# Reshaping an antibody's interface with a carrier domain

The surface covered by this antibody was a mixed one, where short helices and their connecting loops set acidic side chains among hydrophobic ones. It belonged to a carrier domain-containing protein from Novosphingobium sp., and the binder was an Fv, the paired variable domains of a heavy chain and a light chain.

Target sequence: MPMSVDDAMAMFRDLLSELGREETAGRLSADTTVKELDLDSLEILEFLMLVDDRAGVEIEAEESGFDTSVGVLAELISQRSS

Starting Fv: VH: EVQLVQSGAEVKKPGASVKVSCKASGYTFTLDFIYWVRQAPGQGLEWIGEIALSGSSSNFNEKFKSRATLTVDTSTSTAYLELSSLRSEDTAVYYCARLVQGGYWGQGTLVTVSS VL: DIQMTQSPSSLSASVGDRVTITCKASQNIYSRLAWFQQKPGKAPKGLIYSASYLWSGVPSRFSGSGSGTDFTLTISSLQPEDFATYYCQQYSSTPHTFGQGTKVEIK

The two are predicted to dock like this:
Amino acid sequence: MPMSVDDAMAMFRDLLSELGREETAGRLSADTTVKELDLDSLEILEFLMLVDDRAGVEIEAEESGFDTSVGVLAELISQRSS
Amino acid sequence: EVQLVQSGAEVKKPGASVKVSCKASGYTFTLDFIYWVRQAPGQGLEWIGEIALSGSSSNFNEKFKSRATLTVDTSTSTAYLELSSLRSEDTAVYYCARLVQGGYWGQGTLVTVSS
Amino acid sequence: DIQMTQSPSSLSASVGDRVTITCKASQNIYSRLAWFQQKPGKAPKGLIYSASYLWSGVPSRFSGSGSGTDFTLTISSLQPEDFATYYCQQYSSTPHTFGQGTKVEIK
């Protein structure tokens, strides 16, 4: 199922809400960095696995860092979703 | 392949400080953390805190915030836990871990605090 | 702080038994619950995160379930290497907190 960038952003908001990060979900924009999500290690693990579950996209270690924007991640997911 | 190698056992007197190292080797994962827990003899696990390997983020158990410092030397991929004003109840095995990729743990560092 | 209470504190079982360990949180932690295994003198080992997802390399006889406040770890057919102490741990809020542990012993 192809996913647009906007769909990926909406999915990220849904995932953050599921993690109990409602305020972060509400403020999320394409310019928001991973660092600004303020997730701990187990939350990052959970987030990455939920992205794989829902979009069928595994984000590689080299493709993201704490300075990476959520918009860049959304673009990666949009390009690779099936 | 990730390995975590911790520094050796320490014996300290009350009031002293200890600095435990945890060297991550293998590959670098920029979204990973070094997760720190401790275990007093015969007891369960207690979370101390964690620090991103990039050095960009840290979270602490408030219980330890005034006495604990977490740092990372990014050039050597080595994380450090420093605990000051040691007390006898700080006697424990201190573990570091990386949980995001496969759940890797260091071998543990015994810190003994005795007069 | 969120308190995590495990049941039972210990149990004796034979190889091949189905083992169930429960963990209760003092407040809603959604599905933000991990299970760890620890053998004497060894570091803990991750088994389950997000209540039901297995860490890489964990045998499929381990499974987790639950959400909210009530969680279960199940070992479908206990193996000799499974005799250990098991800890649940919540990561819904800081500080992350562990249950007191459940020791699984040879009958």
């Amino acid at each position: 199922m192809p996913m647009s960038v906007d769909d990926a952003m909406a999915m990220f908001r849904d995932l953050l809400s599921e993690l109990g990060r409602e305020e972060t979900a509400g403020r999320l924009s394409a310019d928001t960095t991973v660092k600004e999500l303020d997730l701990d290690s187990l939350e990052i693990l959970e987030f990455l696995m939920l992205v794989d579950d829902r979009a069928g996209v595994e984000i590689e270690a080299e493709e993201s860092g704490f300075d990476t924007s959520v918009g860049v991640l959304a673009e990666l997911i949009s390009q690779r979703s099936s | 392949e990730v390995q975590l190698v911790q520094s050796g056992a320490e014996v300290k007197k009350p009031g002293a400080s200890v600095k435990v190292s945890c060297k991550a080797s293998g590959y670098t994962f920029t979204l990973d953390f070094i997760y720190w827990v401790r275990q007093a003899p015969g007891q369960g696990l207690e979370w101390i805190g964690e620090i991103a390997l990039s050095g960009s983020s840290s979270n602490f158990n408030e219980k330890f915030k005034s006495r604990a410092t977490l740092t990372v030397d990014t050039s050597t991929s080595t994380a450090y836990l420093e605990l000051s004003s040691l007390r006898s109840e700080d006697t424990a095995v201190y573990y570091c871990a990386r949980l995001v990729q496969g759940g890797y743990w260091g071998q543990g560092t015994l810190v003994t605090v005795s007069s | 702080d969120i308190q995590m209470t495990q049941s039972p504190s210990s149990l004796s079982a034979s190889v091949g038994d189905r083992v169930t360990i429960t963990c209760k949180a003092s407040q809603n932690i959604y599905s933000r619950l991990a299970w760890f295994q620890q053998k004497p003198g060894k570091a803990p080992k991750g088994l389950i995160y997000s209540a039901s997802y297995l860490w890489s390399g964990v045998p499929s006889r381990f499974s987790g379930s639950g959400s909210g406040t009530d969680f279960t770890l199940t070992i479908s057919s206990l193996q000799p290497e499974d005799f250990a102490t098991y800890y649940c741990q919540q990561y819904s809020s800081t500080p992350h907190t562990f249950g007191q542990g459940t020791k699984v012993e040879i009958k």

Every structure and binding outcome here was predicted by computer, and none was measured. At each step, a script made one or more swaps in the best design so far, called the incumbent, and the variant was compared with it. Residues are numbered sequentially along each chain, not by an antibody scheme.

## Step 1: heavy-chain V100L

Heavy-chain Val100, in CDR-H3, lay against the target's Ser41 and Ile44. Think of V100L as a neutral swap for predicted binding at this stage.

The longer leucine kept Ile44 and reached Leu45, but left Ser41. Elsewhere, light-chain Arg32 lost both a salt bridge to the target's Glu43 and an unfavorable approach to its Arg21. Gains and losses may have cancelled, and the starting design remained the incumbent.

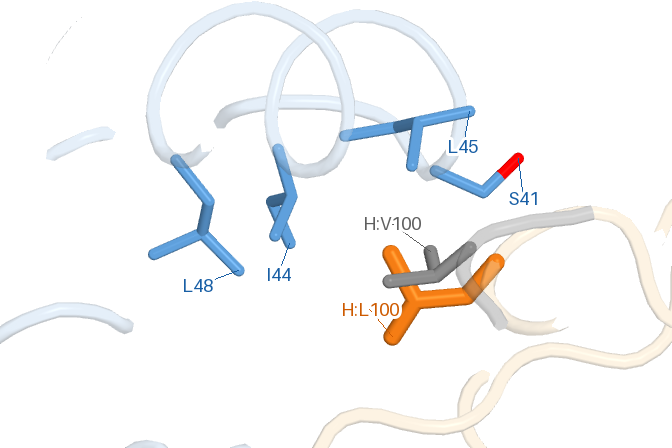
Heavy-chain V100L, with the old side chain in gray, the new one in orange, and the target's Ser41, Ile44, Leu45 and Leu48 in blue. Here and below, any dashes link polar atoms that lie close in one sampled model; the description keeps to bonds found in a majority of the models.

## Step 2: heavy-chain F29H

In CDR-H1, heavy-chain Phe29 rested on the target's Ala61. The F29H mutation spared predicted affinity for the target.

Histidine only grazed Ala61, which suggested that this hydrophobic contact contributed little in the starting design. With no gain, the swap was not kept.

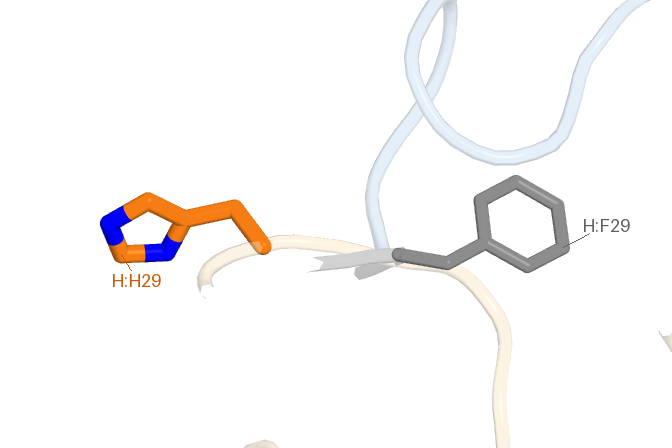
Heavy-chain F29H, with the old binder overlaid on the new pose and no target residue near enough to draw.

## Step 3: light-chain T94R

Light-chain Thr94, in CDR-L3, had no stable contact with the target. The T94R variant was predicted to bind more strongly, and it became the incumbent.

Arginine formed salt bridges with the target's Asp38 and Asp40 and a hydrogen bond to the Asp38 backbone. Nearby, heavy-chain Ser56 and Asn59 gained hydrogen bonds to the target's Lys35 and Asp40, respectively. A long, positive side chain probably suited this acidic loop because it could span a gap that threonine could not.

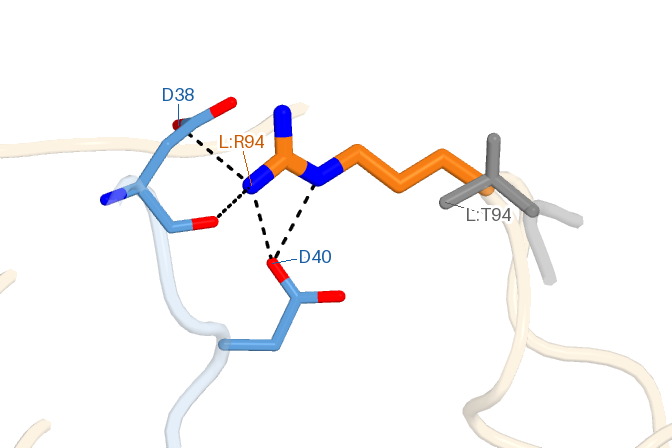
Light-chain T94R with the target's Asp38 and Asp40.

## Step 4: light-chain R32S

Light-chain Arg32, in CDR-L1, lay against the target's Leu19, hydrogen-bonded to its backbone and formed a salt bridge with Glu43, while sitting close to the like-charged Arg21. If R32S were made, the model indicated, binding would be greatly improved. The swap was carried forward.

Serine merely brushed Leu19 and Glu46, but neighboring light-chain Tyr30 settled onto Leu19. Removing bulk and charge repulsion probably let the loop sit better, outweighing the lost salt bridge.

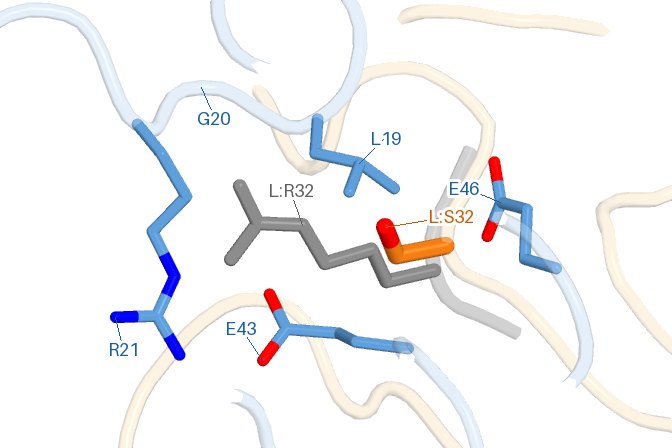
Light-chain R32S with the target's Leu19, Gly20, Arg21, Glu43 and Glu46.

## Step 5: light-chain S32T and S50D

Light-chain Ser32 made only glancing contact with the target's Leu19 and Glu46, while light-chain Ser50, in CDR-L2, touched Glu46 and hydrogen-bonded to it. Think of S32T with S50D as a downgrade to predicted binding. Neither was kept.

Threonine leaned on Leu19, but aspartate lost the hydrogen bond and put a negative charge beside Glu46. That repulsion was the likelier cause, although the pairing left each swap's share unknown.

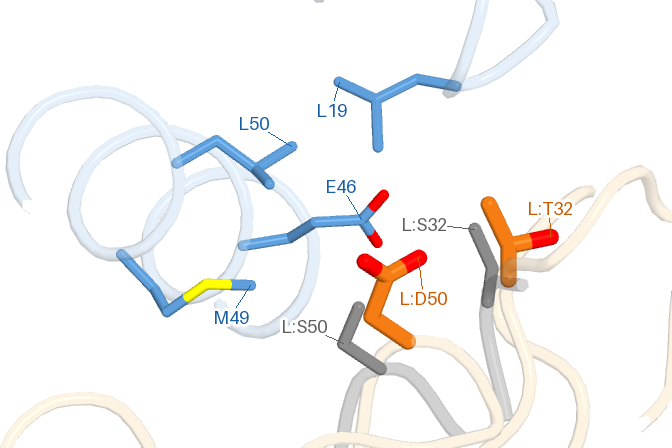
Light-chain S32T and S50D with the target's Leu19, Glu46, Met49 and Leu50.

## Step 6: heavy-chain L31S and light-chain S31R

Heavy-chain Leu31 covered the target's Ser64, Gly65 and Phe66, whereas light-chain Ser31 scarcely reached Glu46. Together, the L31S and S31R mutations boosted predicted affinity, and both joined the incumbent.

The new heavy-chain serine kept only Gly65, and heavy-chain Thr30 lost its hydrogen bonds to the target's backbone. The new light-chain arginine lay against Leu19 and Leu50, a reminder that its long carbon stem can serve as a hydrophobic surface. Light-chain Tyr53 also gained contact with Leu50. This added packing may have driven the gain, but neither swap was tried alone.

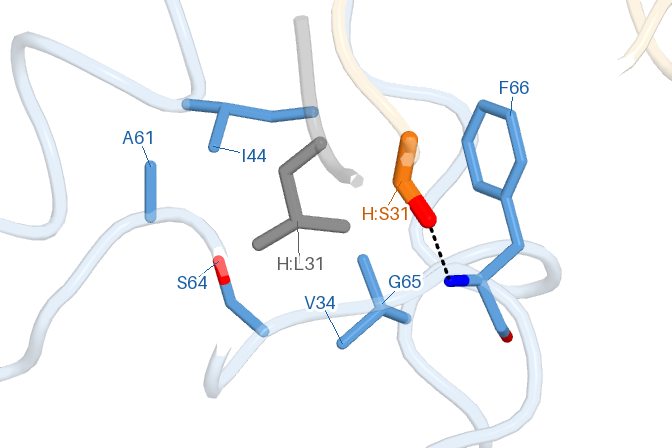
Heavy-chain L31S with the target's Val34, Ile44, Ala61, Ser64, Gly65 and Phe66.

## Step 7: light-chain Y30I and S92P

Light-chain Tyr30 lay across the target's Leu19 and Gly20, and the backbone of light-chain Ser92 hydrogen-bonded to its Arg21. The variant with Y30I and S92P was predicted to bind far less strongly and was discarded.

Isoleucine hardly touched the patch that tyrosine had covered, and proline lost the bond to Arg21. Light-chain Arg31 and Tyr53 also came away from their leucine partners. Losing a broad ring or constraining the backbone with proline could each have unsettled this side of the interface.

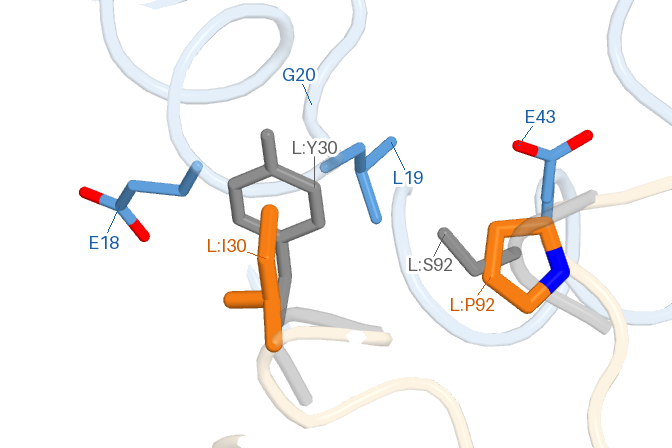
Light-chain Y30I and S92P with the target's Glu18, Leu19, Gly20 and Glu43.

## Step 8: light-chain Y53R

Light-chain Tyr53, in CDR-L2, rested on the target's Met49, Leu50 and Asp53 and hydrogen-bonded to that aspartate. If Y53R were made, binding would be compromised, according to the prediction, so the incumbent stood.

Arginine kept Met49 and formed a salt bridge with Asp53, but gave up Leu50. Light-chain Arg31 lost its packing too, and light-chain Ser92 its bond to the target's Arg21. The new charge pair apparently could not replace the ring's fit against the helix.

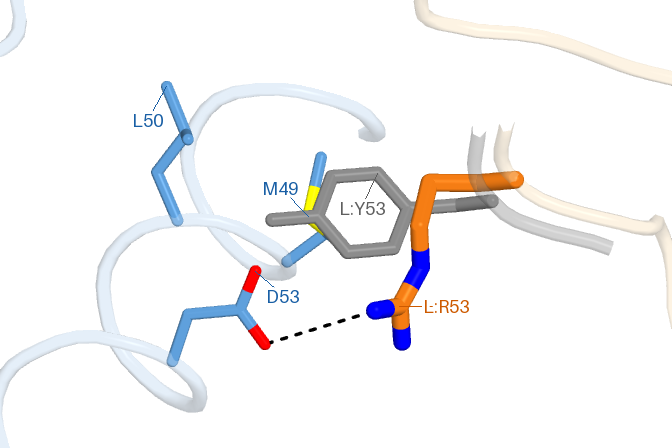
Light-chain Y53R with the target's Met49, Leu50 and Asp53.

## Step 9: heavy-chain S57Y and light-chain R31N

Heavy-chain Ser57, in CDR-H2, touched the target's Phe66, and light-chain Arg31 lay against its Leu19 and Leu50. Think of S57Y with R31N as a step down in predicted binding. The pair was set aside.

Tyrosine kept Phe66, reached Lys35 and Asp38, and hydrogen-bonded to Asp38. Asparagine only skimmed Glu46, leaving both leucines, and light-chain Tyr53 slipped off Leu50. The lost light-chain packing seemed the more plausible cause.

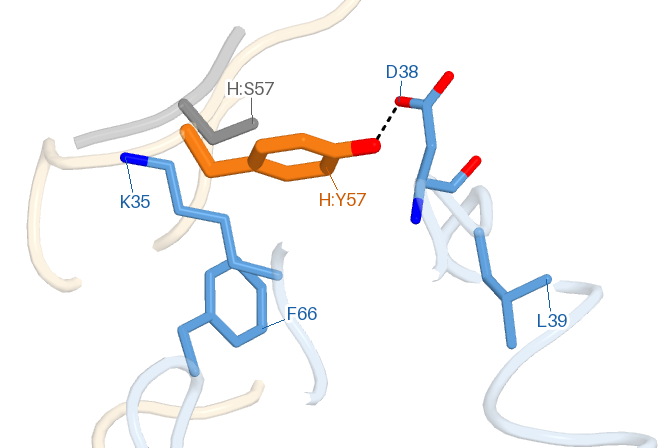
Heavy-chain S57Y with the target's Lys35, Asp38, Leu39 and Phe66.

## Step 10: heavy-chain S57Y

Heavy-chain Ser57, still touching the target's Phe66, was now changed alone. The S57Y mutation left predicted affinity about the same and was not adopted.

Tyrosine made the same added contacts as in step 9, and they did not explain the lack of a gain. The comparison did, however, point to light-chain R31N as the source of that step's decline.

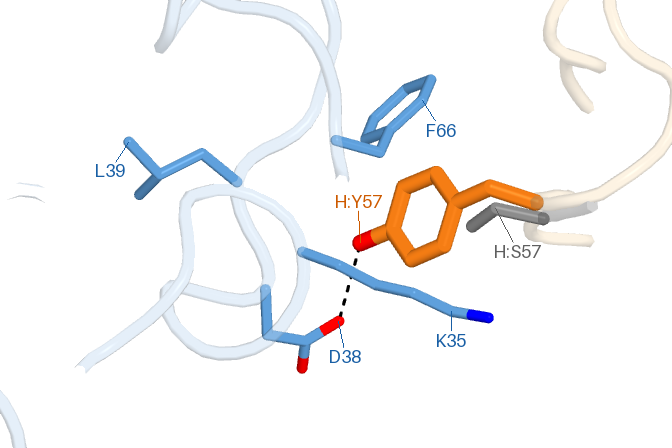
Heavy-chain S57Y as a single swap, with the target's Lys35, Asp38, Leu39 and Phe66.

## Step 11: light-chain Y53V

Light-chain Tyr53 still spanned the target's Met49, Leu50 and Asp53. The Y53V variant was expected to bind less strongly, and tyrosine stayed.

Valine reached only Met49, and light-chain Arg31 and Ser92 lost the same contacts as with Y53R. Since neither a long charged residue nor a small hydrophobic one sufficed, the position probably needed tyrosine's broad ring, perhaps also to support the neighboring loop.

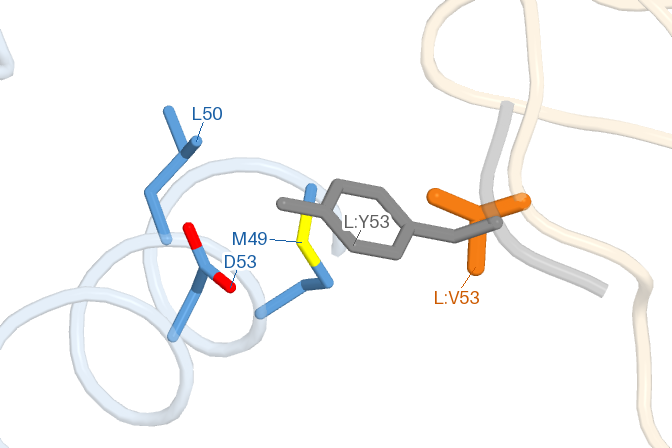
Light-chain Y53V with the target's Met49, Leu50 and Asp53.

## Step 12: heavy-chain V100L

In the current incumbent, heavy-chain Val100 made only a faint contact with the target's Ala61. If V100L were made here, predicted binding would be improved, and this variant took over as the incumbent.

Leucine nestled against Ile44, Leu45 and Ala61. In step 1, where the same swap was neutral, valine had already been in contact with Ile44. The intervening changes had probably opened a gap that the longer side chain could fill, so a swap's value depended on its background.

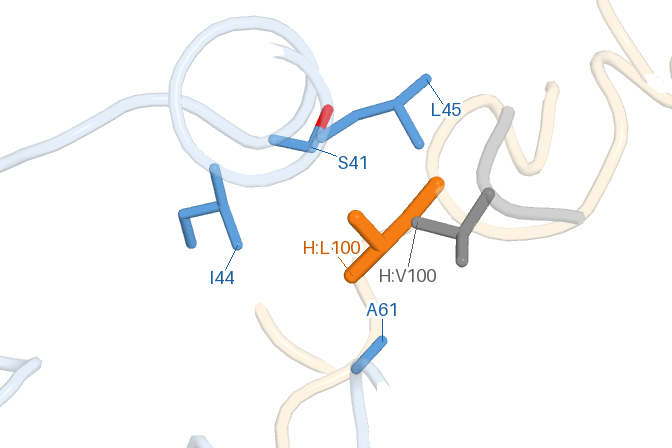
Heavy-chain V100L with the target's Ser41, Ile44, Leu45 and Ala61.

## Step 13: heavy-chain F33Y and light-chain Y30L

Heavy-chain Phe33 pressed against the target's Ser41, Ile44 and Phe66, while light-chain Tyr30 covered its Leu19 and Gly20. Think of F33Y with Y30L as a downgrade to computed binding. Both were dropped.

The new heavy-chain tyrosine lost Ile44, perhaps because its hydroxyl fitted poorly among hydrophobic neighbors. Leucine, like isoleucine in step 7, only grazed the Leu19 patch, and light-chain Arg31 again lost its packing. Either swap could have been responsible.

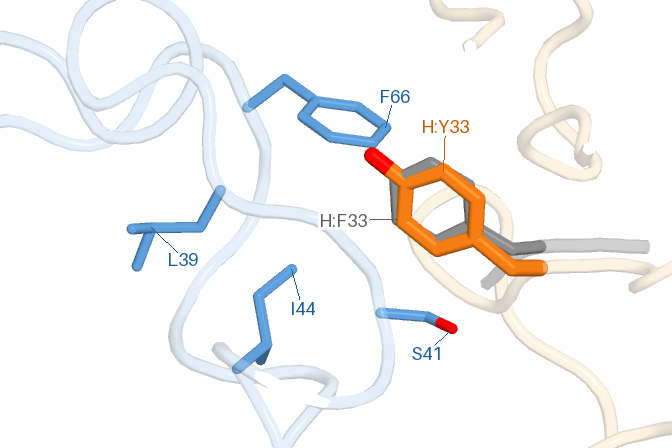
Heavy-chain F33Y with the target's Leu39, Ser41, Ile44 and Phe66.

## Step 14: light-chain R31S and R94T

These swaps restored two starting residues, replacing light-chain Arg31 on the target's Leu19 and Leu50 and light-chain Arg94 at its Asp38 and Asp40. The R31S and R94T mutations together compromised predicted affinity, so both arginines stayed.

Serine scarcely met Glu46, and threonine found no lasting partner. The heavy-chain Ser56 and Asn59 hydrogen bonds that had arrived with Arg94 disappeared as well. Earlier steps suggested that both arginines mattered, though this one could not separate them.

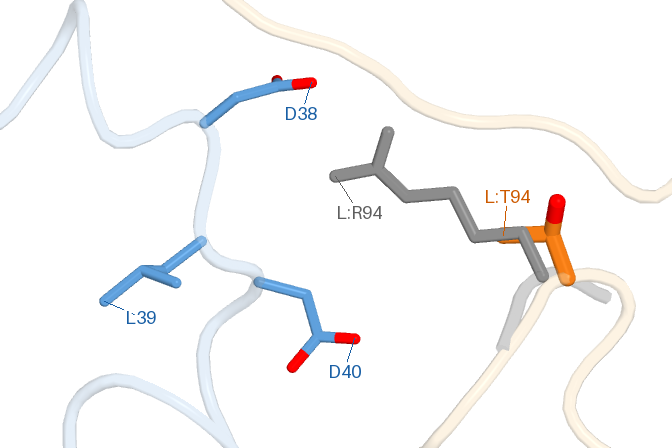
Light-chain R94T with the target's Asp38, Leu39 and Asp40.

## Step 15: light-chain S50Y

Light-chain Ser50 sat against the target's Glu46 and hydrogen-bonded to it. The S50Y variant was predicted to bind much less strongly and was rejected.

Tyrosine touched Glu46 and Leu50 but lost the hydrogen bond, and several heavy-chain contacts loosened, including that of Leu100 with the target's Ala61. The ring was probably too large and shifted the whole Fv. Like aspartate earlier, it failed to reproduce serine's close polar fit.

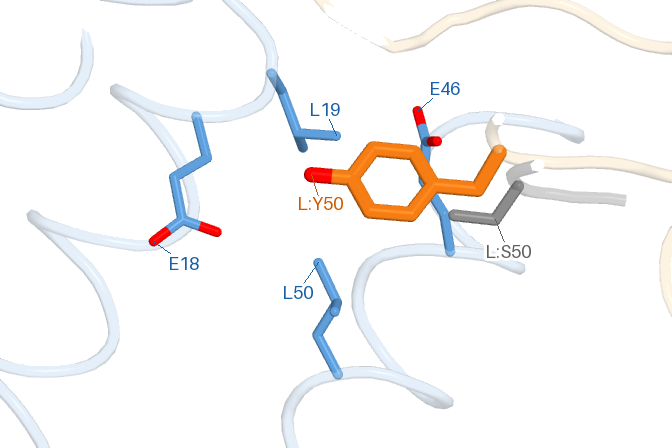
Light-chain S50Y with the target's Glu18, Leu19, Glu46 and Leu50.

## The resulting design

The best design came from step 12 and carried heavy-chain L31S and V100L with light-chain S31R, R32S and T94R. It was predicted to bind far better than the starting Fv, and its interface was modelled with confidence.

Final Fv: VH: EVQLVQSGAEVKKPGASVKVSCKASGYTFTSDFIYWVRQAPGQGLEWIGEIALSGSSSNFNEKFKSRATLTVDTSTSTAYLELSSLRSEDTAVYYCARLLQGGYWGQGTLVTVSS VL: DIQMTQSPSSLSASVGDRVTITCKASQNIYRSLAWFQQKPGKAPKGLIYSASYLWSGVPSRFSGSGSGTDFTLTISSLQPEDFATYYCQQYSSRPHTFGQGTKVEIK

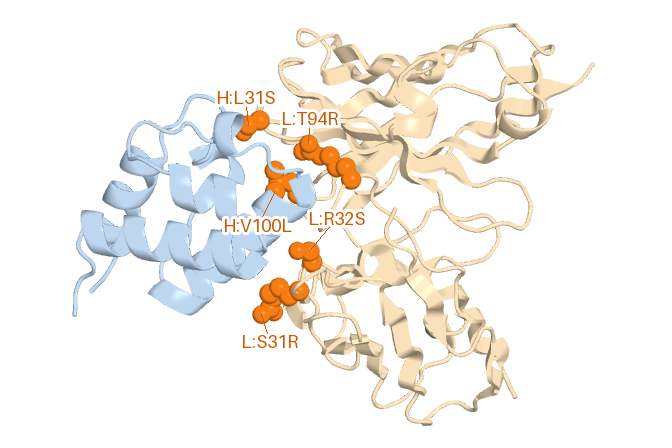
The whole final complex, with the target in pale blue, the binder in pale orange, and side chains that differ from the start as orange spheres.

## What this target wanted from a binder

On the light chain, the predictions favored a long positive residue at position 94 for the target's Asp38 and Asp40. At the target's Glu46, they favored small, uncharged hydrogen-bond partners, light-chain Ser32 and Ser50. Its Leu19, Met49 and Leu50 suited the broad or long side chains of light-chain Tyr30, Arg31 and Tyr53, although the evidence for Tyr30 came only from paired swaps.

On the heavy chain, they favored hydrophobic Leu100 against the target's Ile44, Leu45 and Ala61, with Phe33 retained against Ile44 and Phe66. Heavy-chain Glu50 and Leu99 and light-chain Tyr49, Trp55, Tyr91 and His96 also held the central helix and adjoining Asp40, but were never varied.

The predictions argued against arginine at light-chain position 32, bulk or negative charge at light-chain position 50, short side chains at light-chain position 31 and, less certainly, proline at light-chain position 92. Even on this acidic surface, they favored a salt bridge only where it left the surrounding fit intact.